The target was profilin from Salmonella enterica.

Target sequence: MQHVDIRSQIITGAWEIDSDMKFCELHGDVAEVFNDATKSFVGVKYSPVLYVGKQVVSGCNYMFVCKQILSTEHKDTHVVKMVVYKPVAGKAEILSVEQLL

Starting nanobody, numbered sequentially along the chain, as is the target: QVQLQQSGGGLVQAGGSLRLSCAASGRTSTLLVMGWFRQAPGKEREFVGGIKLYIGDTTYADSVRGRFTISRDDAKATVYLQMNSLKPEDTAVYYCATSNRGRSLDKEGDYAIWGQGTQVTVSS

A model of the two together, with the target as the first chain:
Amino acid sequence: MQHVDIRSQIITGAWEIDSDMKFCELHGDVAEVFNDATKSFVGVKYSPVLYVGKQVVSGCNYMFVCKQILSTEHKDTHVVKMVVYKPVAGKAEILSVEQLL
Amino acid sequence: QVQLQQSGGGLVQAGGSLRLSCAASGRTSTLLVMGWFRQAPGKEREFVGGIKLYIGDTTYADSVRGRFTISRDDAKATVYLQMNSLKPEDTAVYYCATSNRGRSLDKEGDYAIWGQGTQVTVSS
């Protein structure tokens, strides 16, 4: 059980909502994390729609809503919820993708 | 939601080659990893190799490294296992597996969806 002064401890599993979130706009290190996790993909492109928030773990998880555009003939497009994991050291990786639409 | 259909197994002489296919259908756009496992008679299922989809990074078990190659057809949501220089020890039922979570490639517990299995028999 987590004890006591939440402000002084890392709480695994708690999501912190970005109270300043804006559509189609990523800033600073969040933008770097998203780009690092997604830029090398072949056959699919992800465009951020919303950065939702982060979850501190051993590193950090970042939650996004984004467009997923497939390199198909008709450029099939989905809206997905994406979680990106950024370890303390190393490259950001997509941890999970869930199709919303 | 997602189903895996395997094909390409069979009987082959030692030193020969086979190519296994694993075709994903359904909501495949969220899949992040694909792995190959095998189970020989009387043995535990073991990791053969895996791929991080769309990135293309691959990992292989030591016993097959240099002989087996994983490739992907992005347009068809299909992953292939090219098996060269086959040995009688490679005889097993081969399974493909996938997940929409990008954990490890070599742990069978990290895969949510499994193919039906394909028999590969290598005669001496």

All structures were computed rather than measured, and each change in binding reflects how a structure prediction model rated that variant's interface.

## Variant 1

The substitution p.Asn100Phe was predicted to diminish affinity. In the starting design, which served as the baseline, Asn100 in CDR3 hydrogen-bonded to the backbone of target Val97 through both its main chain and its side chain. The variant could not be placed reliably on the target. A phenyl ring cannot replace the amide's hydrogen bond, which may explain the loss.

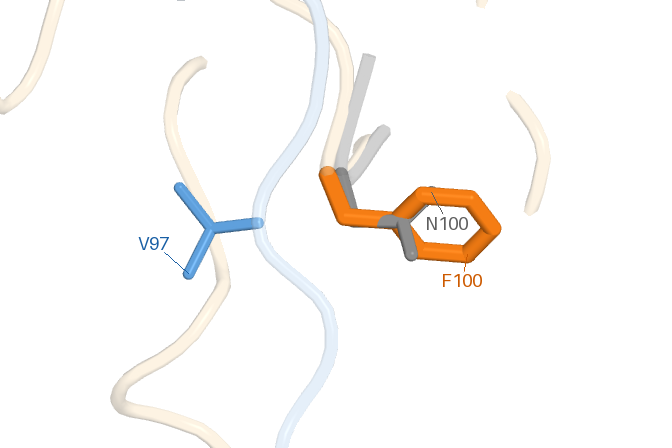
The p.Asn100Phe substitution near target Val97, with the old side chain in gray, the new one in orange and the target in blue. Throughout, dashed lines are the polar contacts of just the one model drawn; a bond that most other predictions lack is treated as absent in the text.

## Variant 2

Under p.Arg27Trp + p.Arg101Val, the modelled interface became weaker. Arg27 in CDR1 had only grazed target Gln99, while Arg101 in CDR3 had packed against target Ser96. Both substitutions put hydrophobic groups beside polar residues, plausibly a poor match, but the variant's position was too uncertain to reveal new contacts.

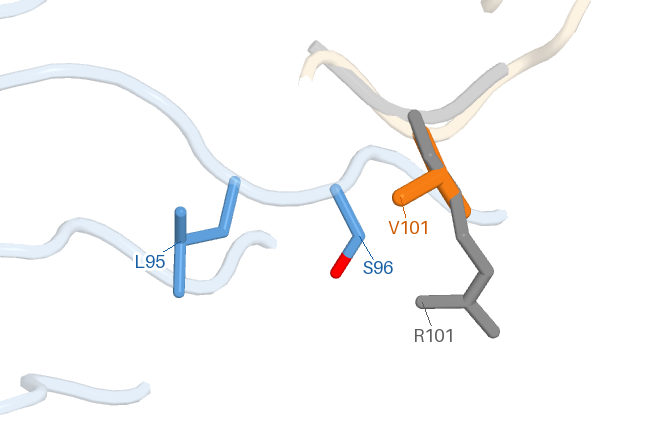
The p.Arg101Val substitution with target Leu95 and Ser96.

## Variant 3

The prediction for p.Ser29Arg + p.Arg101Trp was that it hurt binding. Ser29 in CDR1 had hydrogen-bonded to target Gln68 through its backbone and side chain, and rested against target Leu70. No dependable pose emerged. A long arginine may have crowded that spot, although the rigid tryptophan replacing Arg101 beside target Ser96 could equally have been responsible.

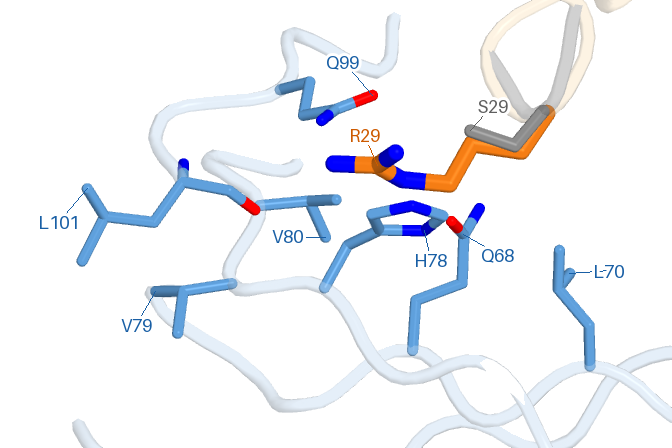
The p.Ser29Arg substitution laid onto the baseline pose, near target Gln68, Leu70, His78 and Gln99.

## Variant 4

In the model, p.Leu32Met + p.Tyr54Trp seemed to lower affinity. Leu32 in CDR1 had packed against target Ile94, Ser96 and Val97. Tyr54 in CDR2 had lain against target Phe41 and Val44, with a main-chain hydrogen bond to target Val42. The variant's binding mode was unresolved. Since both replacements preserved hydrophobic character, shape may have mattered at one or both sites.

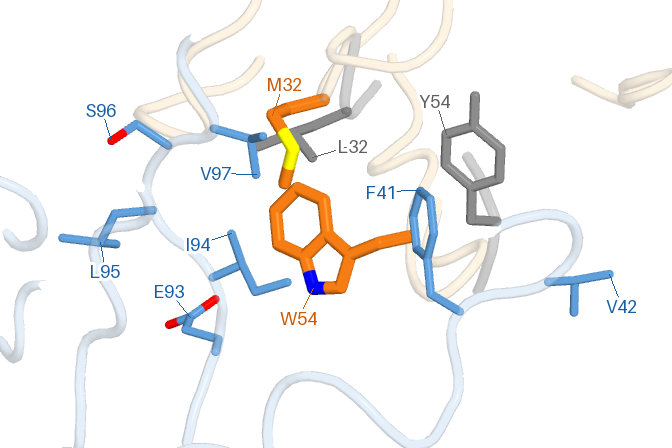
The p.Leu32Met and p.Tyr54Trp substitutions with target Phe41, Val42 and Glu93 through Val97.

## Variant 5

With p.Lys52Tyr, the interface was predicted to weaken. Lys52 in CDR2 had formed a salt bridge with target Glu93, and the model found no convincing placement without it. Tyrosine can donate a hydrogen bond but has no positive charge to offer a carboxylate, so this single substitution suggested that the charge pair was valuable.

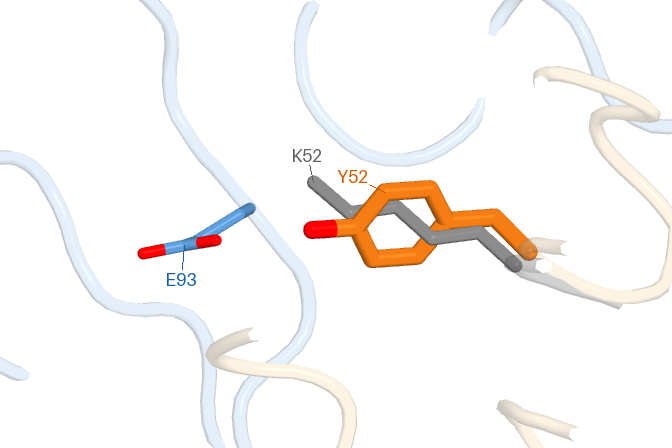
The p.Lys52Tyr substitution with target Glu93.

## Variant 6

Computed binding suffered with p.Gly102Asp. Gly102 in CDR3 had made a backbone-to-backbone hydrogen bond with target Leu95, and the variant lacked a trustworthy pose. Glycine allows close approach and unusual backbone angles. Aspartate may have hindered either, while also bringing negative charge toward the strand that carries target Glu93.

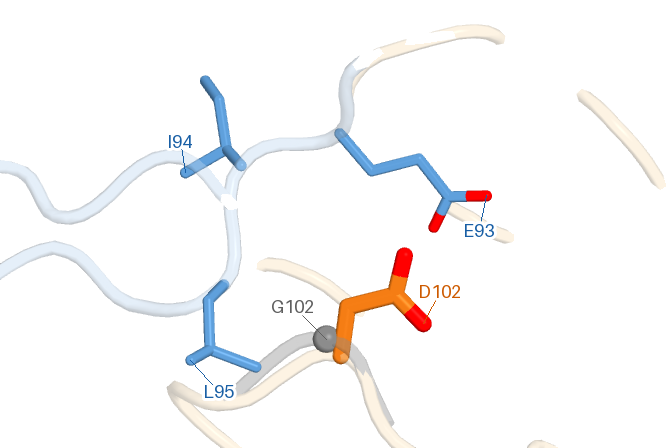
The p.Gly102Asp substitution laid onto the baseline pose, with target Glu93, Ile94 and Leu95.

## Variant 7

The pair p.Leu32Val + p.Arg101Trp was expected to reduce affinity. Valine is shorter than leucine and may not have reached the surface that Leu32 covered on target Ile94, Ser96 and Val97, but the new contacts could not be established. Tryptophan at binder position 101 had now appeared in two unfavorable variants, though never alone.

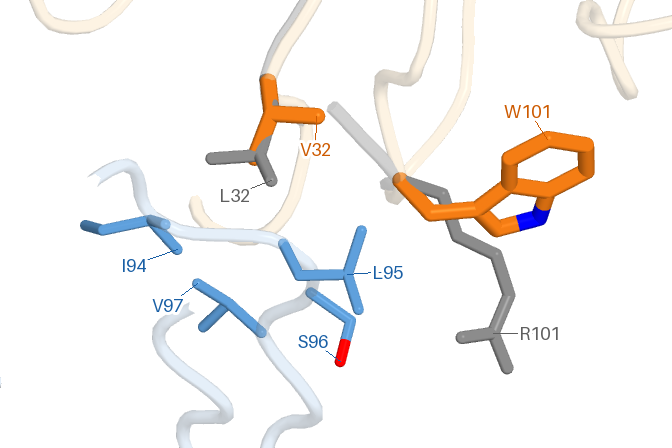
The p.Leu32Val and p.Arg101Trp substitutions laid onto the baseline pose, with target Ile94 through Val97.

## Variant 8

Under p.Ser29Thr + p.Leu32Tyr, the predicted interface lost strength. Threonine retained the hydroxyl that Ser29 had offered target Gln68 but added a methyl branch, and tyrosine put a larger ring where Leu32 had met the target strand around Ile94. Added bulk at either CDR1 site was a possible cause, which the poorly defined complex could not confirm.

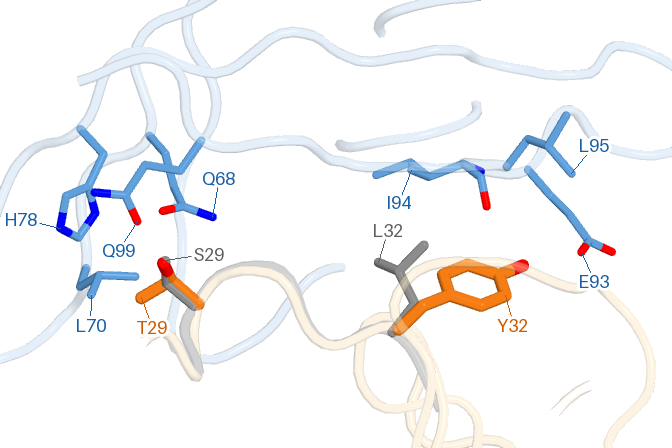
The p.Ser29Thr and p.Leu32Tyr substitutions laid onto the baseline pose, near target Gln68, Leu70, Ile94 and Leu95.

## Variant 9

The model indicated that p.Ser29Gly + p.Asp110Glu helped binding. Gly29 kept the backbone hydrogen bond to target Gln68 but gave up serine's side-chain hydrogen bond and its packing on target Leu70. Binder position 110 in CDR3 made no steady contact before or after.

Meanwhile, binder Leu32 gained packing against target Leu95. Glycine may have let CDR1 settle differently, although an indirect effect of Glu110 could not be excluded. Both substitutions entered the baseline.

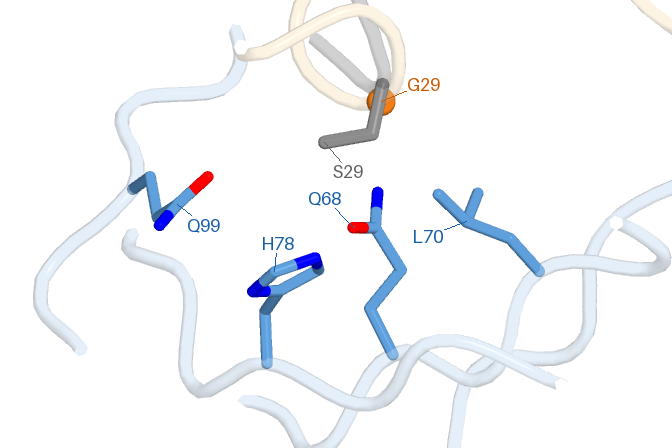
The p.Ser29Gly substitution with target Gln68, Leu70, His78 and Gln99.

## Variant 10

Relative to the new baseline, p.Thr30Asn + p.Tyr54Gln was predicted to diminish affinity sharply. Thr30 in CDR1 had packed along target Val97, Glu98 and Gln99, and Tyr54 had covered target Phe41, Gly43 and Val44. The variant had no credible docked position. Both amides offered less nonpolar surface than the residues they replaced, so either patch may have lost packing.

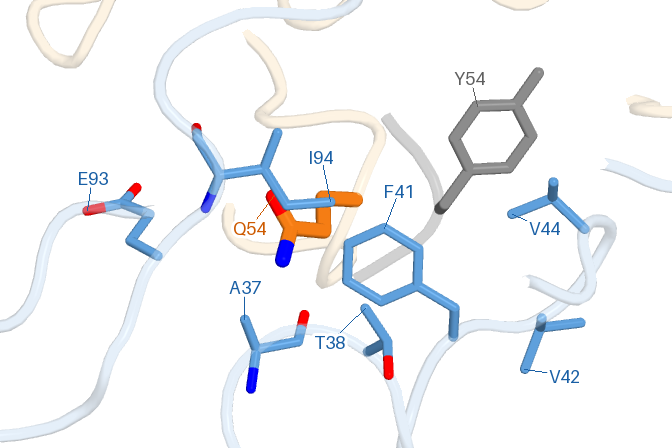
The p.Tyr54Gln substitution laid onto the baseline pose, near target Phe41, Val42 and Val44.

## Variant 11

With p.Tyr54Lys alone, the computed interface became weaker, and the nanobody's placement was uncertain. Lysine could in principle keep the main-chain hydrogen bond to target Val42, but a flexible, charged chain is a poor substitute for a flat ring against target Phe41 and Val44. Together with the earlier tryptophan and glutamine variants, this suggested a site suited to tyrosine's particular size and shape.

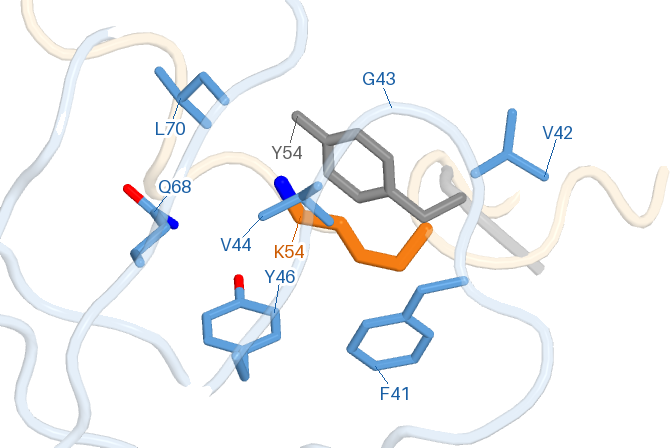
The p.Tyr54Lys substitution with target Phe41 through Val44, Tyr46, Gln68 and Leu70.

## Variant 12

The prediction for p.Leu32Met + p.Ile55Val was that it hurt binding badly. In the baseline, Leu32 packed on target Ile94, Leu95 and Ser96, and Ile55 in CDR2 on target Phe41. Methionine traded a branched side chain for a more flexible one, and valine shortened the reach toward Phe41. With no reliable pose, the size of the loss from such conservative changes remained unexplained.

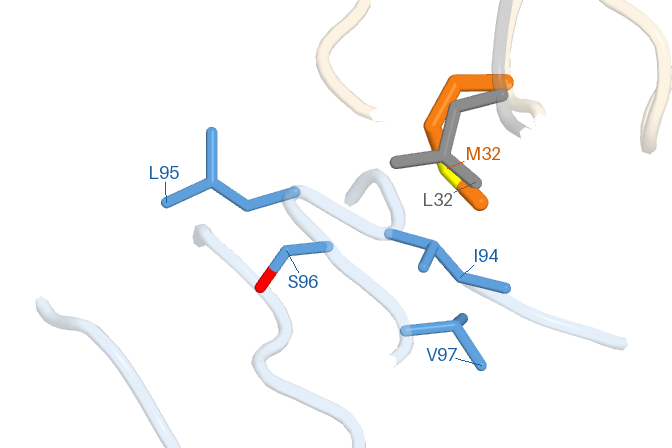
The p.Leu32Met substitution with target Ile94 through Val97.

## Variant 13

The combination p.Arg27Lys + p.Ile55Gln was predicted to enhance affinity greatly. Lys27 packed against target Gln99, as Arg27 had in the current baseline, and Gln55 took over from Ile55 against target Phe41. Lysine preserved the positive charge, and glutamine can lay its methylene groups against a ring while its amide stays solvated. However, the unchanged contact partners did not explain the gain, and neither substitution could be credited alone. Both were carried forward.

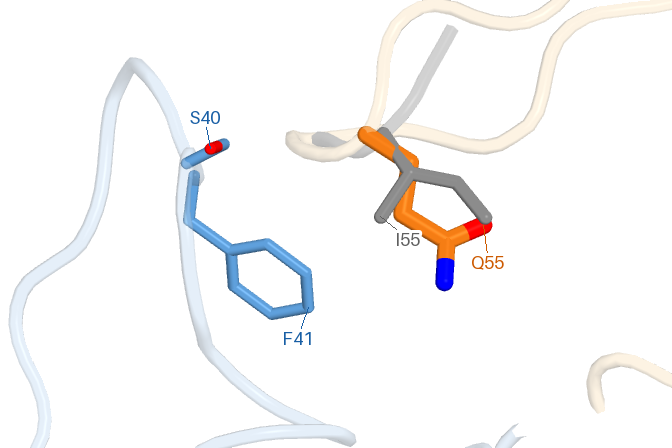
The p.Ile55Gln substitution with target Ser40 and Phe41.

## Variant 14

Under p.Arg101Gly, the modelled interface became stronger. By this stage Arg101 only brushed target Leu95, and glycine did the same, while binder Thr30 lost its packing on target Glu98. No new contact accounted for the improvement. Removing a little-used side chain may have eased the fit of CDR3, which would be consistent with the poorer variants carrying valine or tryptophan here. Gly101 joined the baseline.

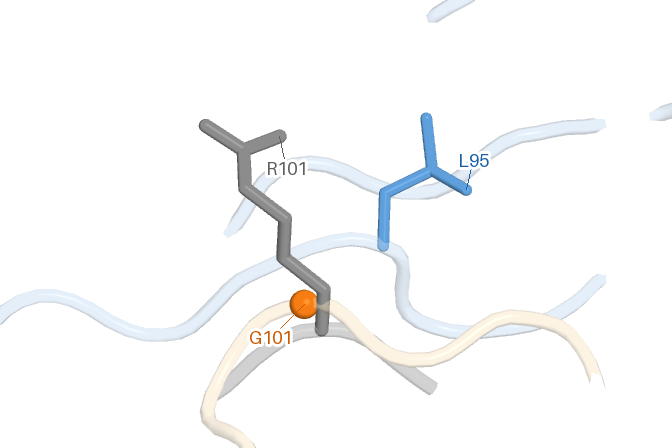
The p.Arg101Gly substitution with target Leu95.

## Variant 15

In the model, p.Asn100Gln + p.Gly109Asp seemed to hurt binding. Asn100 now made only glancing contact with target Leu95 and Ser96, as did glutamine, and position 109 in CDR3 had no stable target contact in either form.

The differences lay elsewhere. Binder Arg103 gained a salt bridge with target Glu93, while binder Lys52 lost its own and binder Leu32 lost its packing on target Ile94. The substitutions may have shifted the loops, and the new charge pair apparently did not compensate. The baseline was retained.

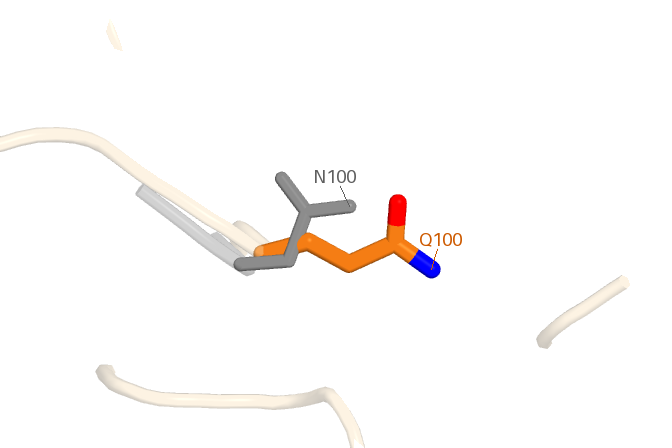
The p.Asn100Gln substitution, with no target residue close enough to be drawn.

## Variant 16

The reversion p.Gly29Ser was predicted to diminish affinity severely. Gly29 had made a backbone hydrogen bond to target Gln68, and with serine restored the complex could no longer be modelled with confidence. This variant isolated position 29 and showed a preference for glycine in this background, perhaps because even a small side chain obstructed the loop's approach or restricted its shape.

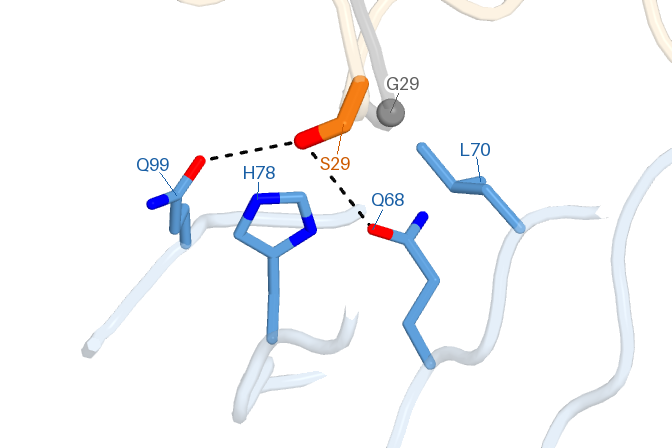
The p.Gly29Ser substitution with target Gln68, Leu70, His78 and Gln99.

## The resulting design

The best design was variant 14, which carried p.Arg27Lys + p.Ser29Gly + p.Ile55Gln + p.Arg101Gly + p.Asp110Glu. Its predicted binding was far better than that of the starting nanobody, although confidence in the interface was only moderate.

Final sequence: QVQLQQSGGGLVQAGGSLRLSCAASGKTGTLLVMGWFRQAPGKEREFVGGIKLYQGDTTYADSVRGRFTISRDDAKATVYLQMNSLKPEDTAVYYCATSNGGRSLDKEGEYAIWGQGTQVTVSS

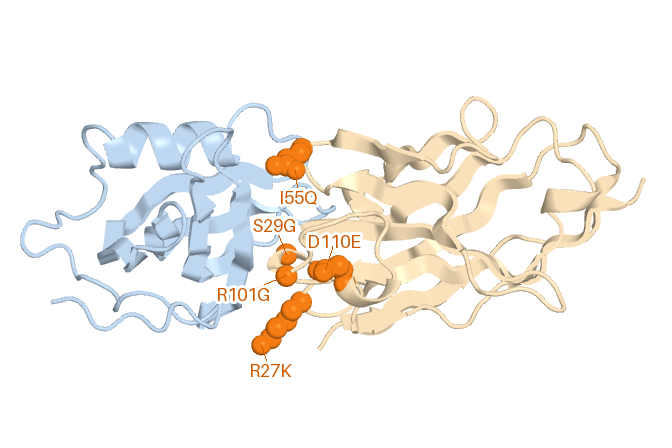
The whole final complex, with the target in pale blue, the binder in pale orange and the side chains that differ from the start as orange spheres.

The predictions favored a binder that engaged both the target strand from Glu93 to Gln99 and the segment from Phe41 to Val44. Along the strand, they favored a positive Lys52 opposite target Glu93, a branched, hydrophobic Leu32 on target Ile94, a compact Thr30 on target Val97, and Lys27 against target Gln99. At the other segment, they favored the ring of Tyr54 over target Phe41, Gly43 and Val44, with its backbone bonded to target Val42 and Gln55 alongside Phe41. The preferences at binder positions 27, 30, 32 and 55 rested only on paired substitutions.

Framework residues also contributed, though they were never varied. Binder Arg72 hydrogen-bonded to the backbone of target Val42, binder Asp74 packed on target Gly43, and binder Ala75 made a main-chain hydrogen bond with target Glu73.

Elsewhere, the predictions favored small residues: glycine at binder position 29, whose backbone bonded to target Gln68, glycine at 101 and 102, and asparagine at 100. They argued against adding bulk at these positions, removing the charge at 52, or replacing the tyrosine at 54.